Side-chain swaps in a nanobody against an O-methyltransferase

The target is an O-methyltransferase from the Bacteroidota/Chlorobiota group.

Target sequence: MSSSPTQVTEEIYQYLRKNFSSEDEFLRQLKLDAKEAGIPEICISEEQGKFLQFFLKSINAKYVLEIGSLAGYSAITMARALPEGGKLIAVEIFDKNARFIEKMAEKAGLADKIEVINADAKDFLADWKPEFELDFVFVDADKKGYKTYFELTTPHIRKGGVFAADNALGFGHIAEPNPKSEPGNVKAIQEMNQILKNSPLYDSCLVTVGDGMAMGIKL

Starting nanobody, numbered sequentially along the chain: EVQLVESGGGLVQPGGSLTLSCAASGFTGDIRIMAWYRQAPGKKRELVAGVYRFGFTKYMDSVKGRFTISRDNAKNSVYLQMNSLRAEDTAVYYCAARRTASTEESDYYWGQGTLVTVSS

Structure prediction before any mutation:
Amino acid sequence: MSSSPTQVTEEIYQYLRKNFSSEDEFLRQLKLDAKEAGIPEICISEEQGKFLQFFLKSINAKYVLEIGSLAGYSAITMARALPEGGKLIAVEIFDKNARFIEKMAEKAGLADKIEVINADAKDFLADWKPEFELDFVFVDADKKGYKTYFELTTPHIRKGGVFAADNALGFGHIAEPNPKSEPGNVKAIQEMNQILKNSPLYDSCLVTVGDGMAMGIKL
Amino acid sequence: EVQLVESGGGLVQPGGSLTLSCAASGFTGDIRIMAWYRQAPGKKRELVAGVYRFGFTKYMDSVKGRFTISRDNAKNSVYLQMNSLRAEDTAVYYCAARRTASTEESDYYWGQGTLVTVSS
Repeated sequence: MSSSPTQVTEEIYQYLRKNFSSEDEFLRQLKLDAKEAGIPEICISEEQGKFLQFFLKSINAKYVLEIGSLAGYSAITMARALPEGGKLIAVEIFDKNARFIEKMAEKAGLADKIEVINADAKDFLADWKPEFELDFVFVDADKKGYKTYFELTTPHIRKGGVFAADNALGFGHIAEPNPKSEPGNVKAIQEMNQILKNSPLYDSCLVTVGDGMAMGIKL
Repeated sequence: EVQLVESGGGLVQPGGSLTLSCAASGFTGDIRIMAWYRQAPGKKRELVAGVYRFGFTKYMDSVKGRFTISRDNAKNSVYLQMNSLRAEDTAVYYCAARRTASTEESDYYWGQGTLVTVSS
């Protein structure tokens, strides 16, 4: 028995990548194509992707919203875990990125599951009147926007649905009172973690997969 | 060959209602966005309302609460229910469709337009 958590060493990470990865040849090539297209942010790690697929299946998720899809790596990863008739809404502000995601979704055979919205997420959420509630929201966009995305998505999440904000470990700096590296982003993530922790609308935790995810179950 | 055919325009009194219809044909796949634009004389074409295939809608501010956009994905058709019409709604209304989420104008297909006149 251990009295403290096991550190994820490089060797353990390689074990996870070999044995518990959501990444296939298509997603590997997608990363290369995205880099060539000049899409700067890459993606969630392979074992984080596998966790997301596992988690979505465990809550019987059908309707997913992603804010900040970039190249569509996480969108495709999550959409592969959805049942027949499942829908993933991917909100992407940059026109080039939105086109890339649509192309990759078509190549992946997921065009009927993935809807790409080329819009500022604040504008989309302000006007959005869906006929369904969301089972899962994944936010991996501008960190300073996390609070706003949390507030705007909360009314659309069903009881028992989940809000998740990526990078909850703040690139390794989350525990620093005065972060030296990326202080604006780390402080915004620290604020989001506290907002979720203190929200009366959620039962929350921080999942230490990838760079961590702050996750809340809507009560 | 892609075609968008509008119908339902006409003359109506202030406070009245009209339904515009547009049928799209010739597309080789799903149409992601269908929309209505309008252009009054001497003005730039402006978005009135749009609808994504999964039901997200957007409206210009001046028509919110009065106009309702809807679509029938099986028929590739889009409808604009216009209620409480005002003189300022007088314009040529254009149906538009896109296969992509891109907002680039070159990705749009356009109808020929249908005239709506709101006048006493």

All structures and outcomes here come from computational prediction of the interface, not from measurement.

Step 1, R32K/R53G/F56I, ranks worse than the starting design, which remains the parent. In the parent, binder R32 in CDR1 forms salt bridges with target E102 and E115. In CDR2, R53 also pairs with E115 and hydrogen-bonds to the target backbone at A111 and I114, while F56 rests on target I117, F124 and W128. The variant cannot be placed reliably on the target, and the loss cannot be assigned to any one swap.

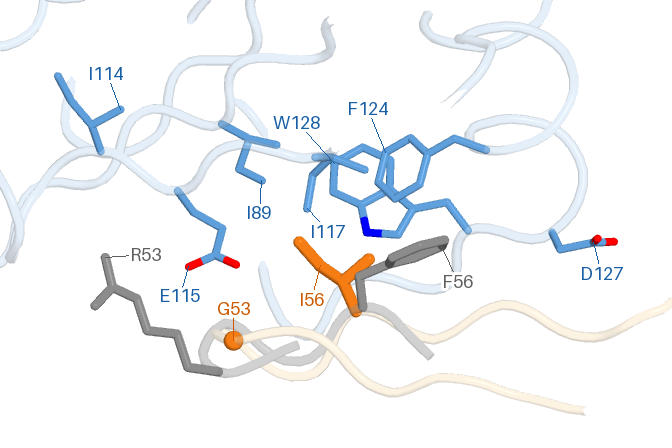
F56I and R53G near target I114, E115, I117, F124 and W128, with old side chains gray, new ones orange and target residues blue. These views use one predicted model apiece and draw its polar contacts as dashes; the text follows the consensus of the predictions, so the two can differ.

Step 2 makes the single swap R53N, which is expected to reduce affinity. Asparagine can donate hydrogen bonds, but it is neutral and much shorter than arginine. It cannot form the salt bridge with target E115 and may fall short of the backbone at A111 and I114. This is an inference, since no dependable binding geometry emerges.

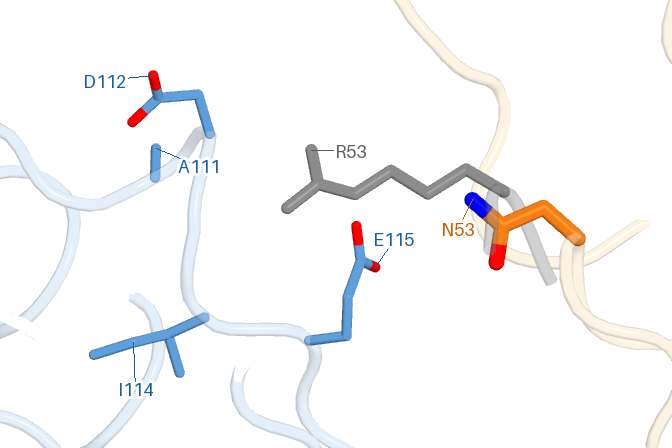
R53N beside target A111, D112, I114 and E115.

In step 3, R53W ranks below the parent. Tryptophan offers bulk and a ring NH, but lacks the charge that complements target E115. Its contacts are unresolved, though the result suggests that size alone does not replace arginine at this polar site.

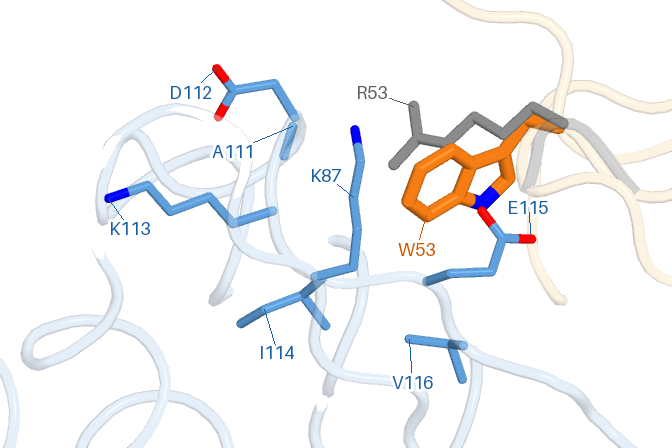
R53W overlaid on the parent's pose, near target A111, K113, I114 and E115.

Step 4 combines F56K/A101E/E104K, and predicted affinity falls. F56K puts a charge where a ring lay against a hydrophobic patch. In CDR3, binder A101 sits against target V116 and hydrogen-bonds through its backbone to target E102, so glutamate could bring both crowding and repulsion. Binder E104 only grazes target R99 in the parent. The variant has no settled placement, and these effects cannot be separated.

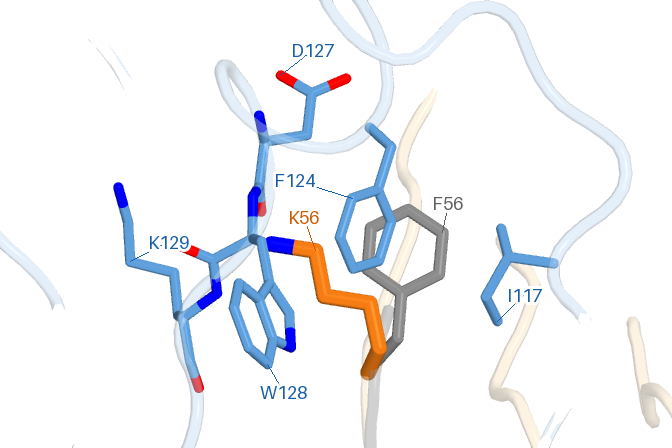
F56K overlaid on the parent's pose, near target I117, F124, D127 and W128.

Step 5, F54H/T100Y/E104I, also ranks worse, with no reliable model of the complex. Of the replaced residues, binder F54 is the most engaged, lying against target K87, K113 and E115, while T100 and E104 only brush target E102 and R99, respectively. A smaller, more polar histidine may cover the carbon stretches of those lysines and glutamate less well, but the other swaps could contribute.

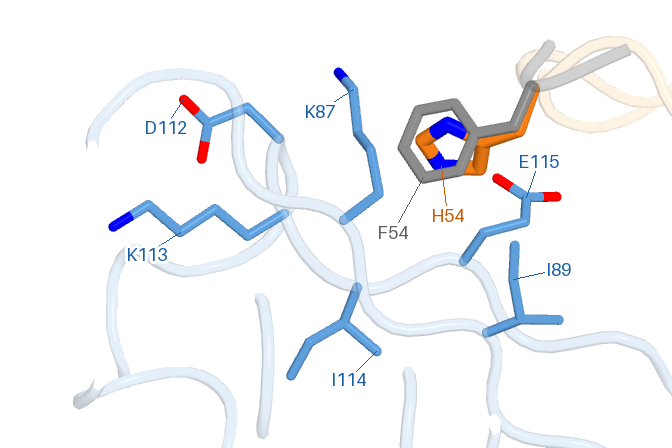
F54H overlaid on the parent's pose, near target K87, K113 and E115.

Step 6 tries R53Q and is expected to weaken binding. Glutamine reaches farther than asparagine, yet the nanobody's position is again uncertain. A longer neutral amide apparently cannot reproduce the way arginine engages both target E115 and the neighboring backbone.

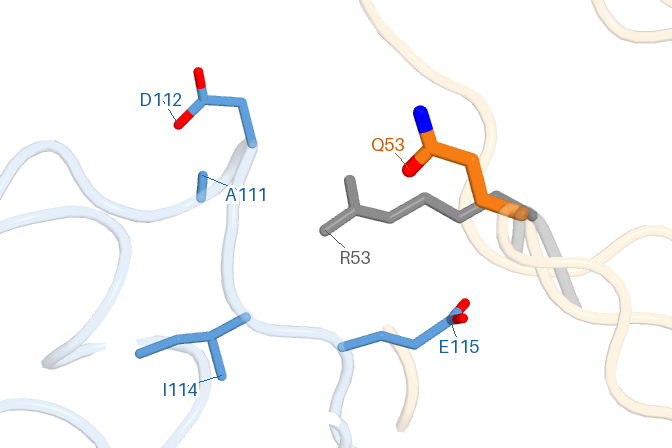
R53Q with target A111, D112, I114 and E115.

With F54N in step 7, the design ranks worse. This swap removes only the ring that lay across target K87, K113 and E115. The new contacts cannot be read with confidence, but the loss suggests that a broad packing surface matters even among charged neighbors.

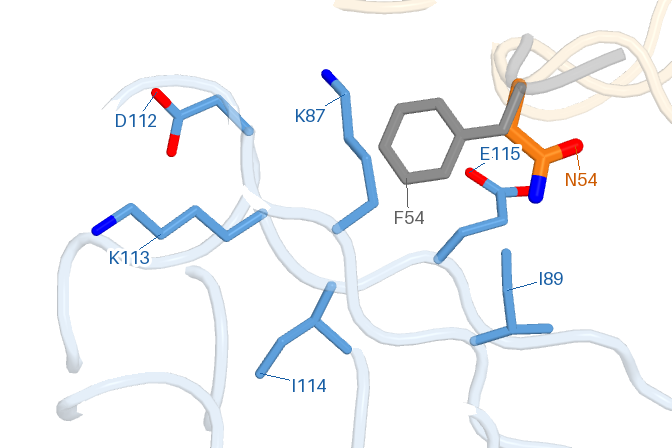
F54N overlaid on the parent's pose, beside target K87, I89, K113 and E115.

Step 8, D30P/R99Q/S106K, is expected to reduce affinity. None of these binder residues holds a persistent target contact in the parent, yet the variant finds no convincing placement. The contacts do not explain this, although a change in loop shape or charge is possible.

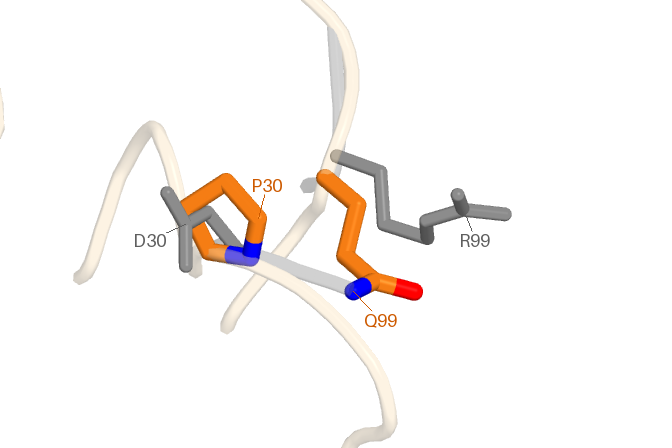
The binder swaps R99Q and D30P, with no target residue close enough to draw.

Step 9 brings together F54Y/T57Y/A101E and ranks worse than the parent. It adds a hydroxyl to the ring at 54, enlarges a residue that just reaches target D127, and again puts a carboxylate near target E102 and V116. The bound arrangement is unresolved. A101E has now appeared in two losing combinations, which is suggestive but does not isolate it.

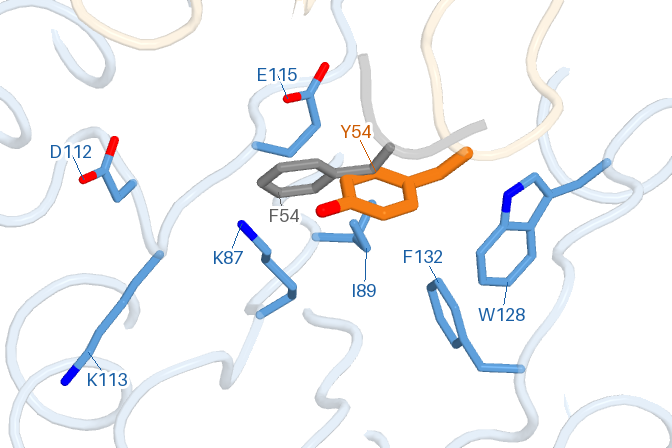
F54Y near target K87, K113, E115, W128 and F132.

In step 10, R53Y lowers predicted affinity and leaves no trustworthy pose. Like tryptophan, tyrosine offers a rigid ring and a hydrogen-bond donor without a positive charge. It is probably a poor match for the target's E115 carboxylate and nearby backbone carbonyls.

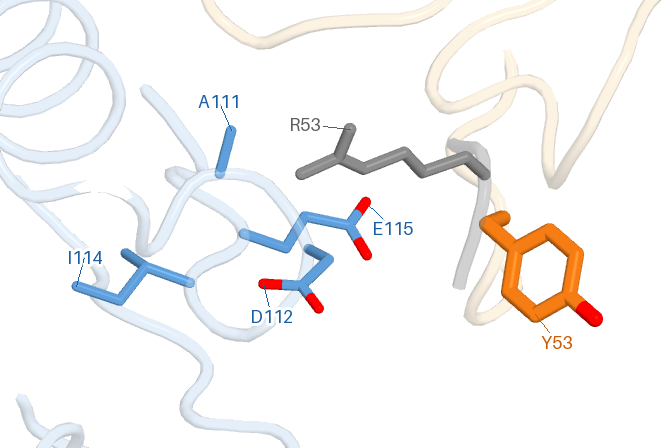
R53Y next to target A111, D112, I114 and E115.

Step 11 swaps R98S in CDR3. It ranks better and becomes the parent. Neither arginine nor serine keeps a lasting contact with the target here, but elsewhere the backbone of binder F54 gains a hydrogen bond to target E115. The benefit therefore seems indirect, perhaps because removing a large charged side chain lets the loops settle differently.

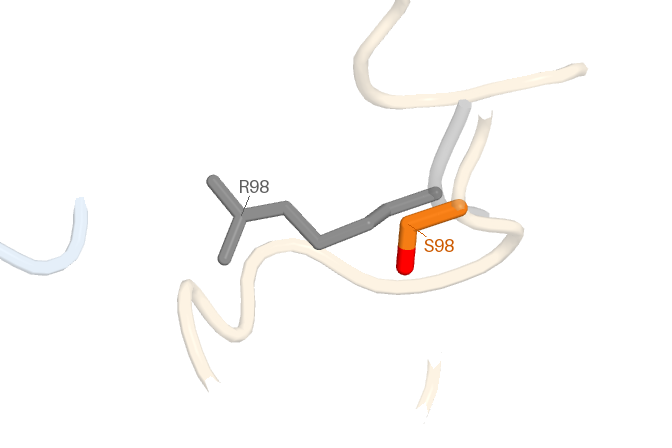
R98S, with no target residue near enough to be shown.

Step 12, F56Y, is expected to enhance affinity and is carried forward. In the current parent, binder F56 lies against target I89, F124, W128 and F132. Tyrosine keeps F124 and W128 and meets I117 in place of I89 and F132. No hydrogen bond appears for the hydroxyl, so the gain may reflect a better seating of the ring on this hydrophobic patch.

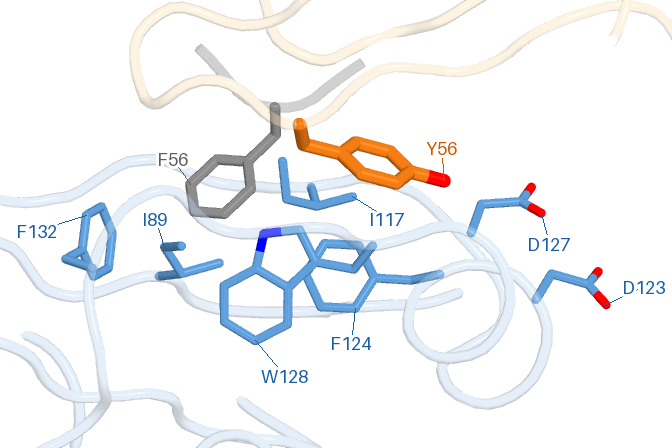
F56Y among target I89, I117, F124, W128 and F132.

Step 13 makes F54Y on its own, and the design ranks worse. Binder F54 lay along target K87, K113, I114 and E115, with its backbone bonded to E115. Tyrosine hydrogen-bonds to K87, rests against K87, E115 and F132, and moves its backbone bond to W128. Binder R32 gains links to target A111 and E115, and binder G55 to target K129. However, binder R53 loses its bonds to the A111 and I114 backbone, and binder Y52 comes off E115. The hydroxyl seems to shift CDR2, trading away contacts worth more than those it creates.

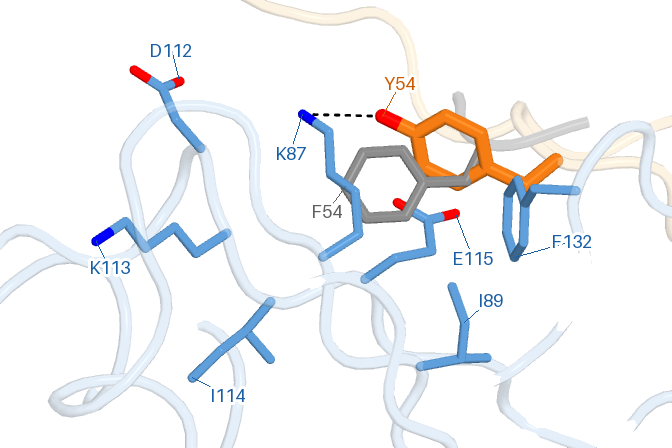
F54Y beside target K87, K113, I114, E115 and F132.

Step 14, D30I/R99Q/T100Y, ranks better and gives the new parent. Binder I30 now lightly touches target A111, where aspartate had no stable contact. Q99 stays unengaged, and Y100 skims target R99 and E102 as threonine did. Binder S102 loses its hydrogen bond to target R99. These contacts do not account for the gain, and no single swap can take the credit. R99Q and T100Y both appeared in earlier losing sets, so a poor combination does not rule out its members.

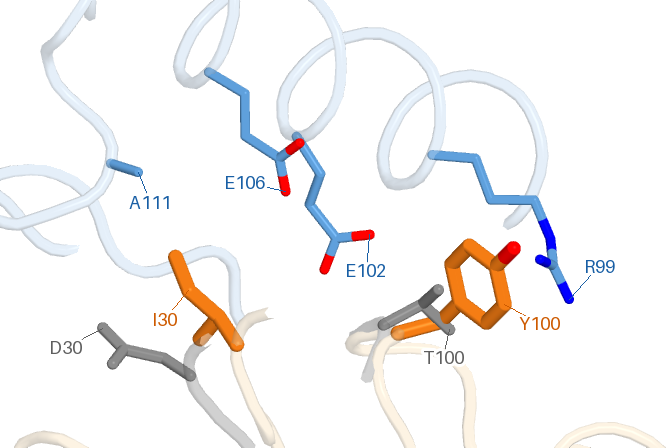
T100Y and D30I with target R99, E102, E106 and A111.

In step 15, S102A is expected to reduce affinity. The binder serine now hydrogen-bonds to target D95, and alanine has no hydroxyl to do so. It instead nestles against target D95 and N118 and bonds through its backbone to target R99. Binder I30 settles onto target A111, but binder F54 loses its backbone bond to target E115. The new contacts apparently do not repay the lost hydrogen bonds.

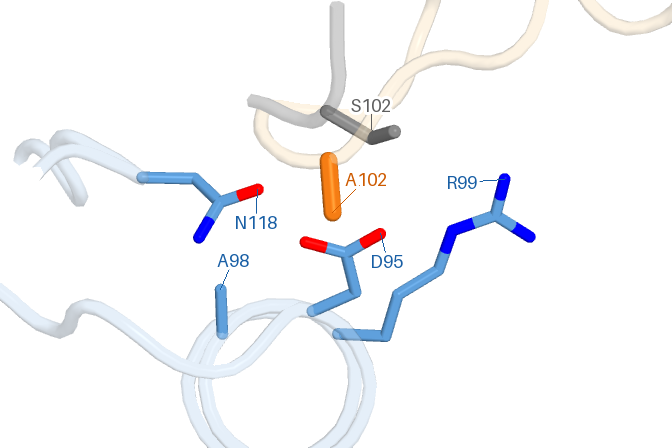
S102A near target D95, A98, R99 and N118.

Step 16, R53S, ranks far worse. Serine keeps a hydrogen bond to target E115 but gives up the salt bridge and the bonds to the A111 and I114 backbone. Binder R32 turns toward A111 and E115, losing its packing against target E102 and its salt bridge with target E106. Binder Y52 leaves E115, while F54 picks up target I117. R32 seems to fill part of the vacancy at the cost of its own contacts.

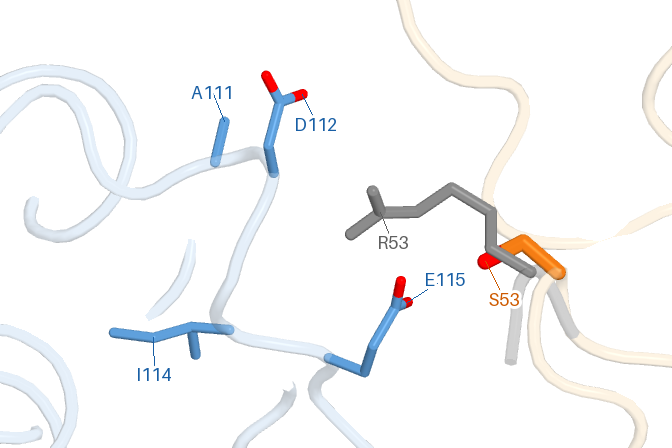
R53S alongside target A111, D112, I114 and E115.

Step 17 makes R53K, and a large drop in affinity is predicted. Lysine keeps the positive charge, but only its backbone bond to target E115 survives. Binder R32 gains a bond to the target backbone at I114 and binder I30 leans on A111, without making up the loss. Charge alone is evidently insufficient: arginine's flat guanidinium group can donate hydrogen bonds across a wider span than lysine's amine, which probably lets it hold carboxylate and backbone together.

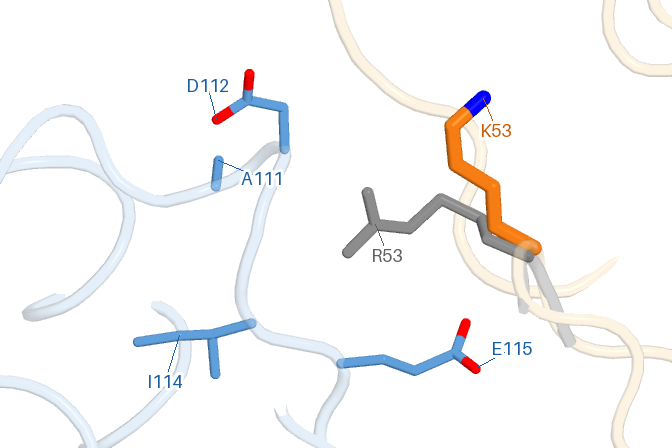
R53K near target A111, D112, I114 and E115.

The best design is the one from step 14, carrying D30I/F56Y/R98S/R99Q/T100Y. It ranks far better than the start, and its interface is predicted with moderate confidence.

Final sequence: EVQLVESGGGLVQPGGSLTLSCAASGFTGIIRIMAWYRQAPGKKRELVAGVYRFGYTKYMDSVKGRFTISRDNAKNSVYLQMNSLRAEDTAVYYCAASQYASTEESDYYWGQGTLVTVSS

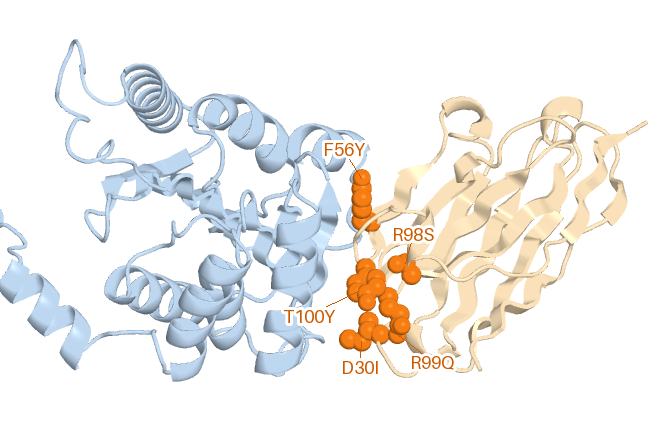
The whole final complex, with the target pale blue, the binder pale orange and the side chains that differ from the start as orange spheres.

The predictions favor a binder whose CDR2 is anchored on the target strand around E115. Position 53 calls for arginine, which engages E115 and the backbone of A111 and I114. Position 54 favors phenylalanine, lying over target K87 and K113 to E115. Position 56 suits an aromatic ring on target I117, F124 and W128, with tyrosine preferred to phenylalanine. The same added hydroxyl thus helps at 56 and hurts at 54. In CDR3, serine at 102, bonded to target D95, is preferred to alanine.

Around this core, binder Y52 covers target E115 and I117, and the small A101 fits against target V116. Salt bridges join binder R32 to target E102 and E106, framework K64 to target D127, and binder D107 to target R99. None of these binder residues is varied alone, so their importance is inferred from the modelled contacts.

The predictions argue against replacing R53, even with lysine, and against making position 54 more polar. Lysine at 56 and glutamate at 101 look unfavorable too, though only from combined swaps. With the core preserved, loop positions that have little or no target contact can still raise predicted affinity, as R98S and the combined D30I/R99Q/T100Y do.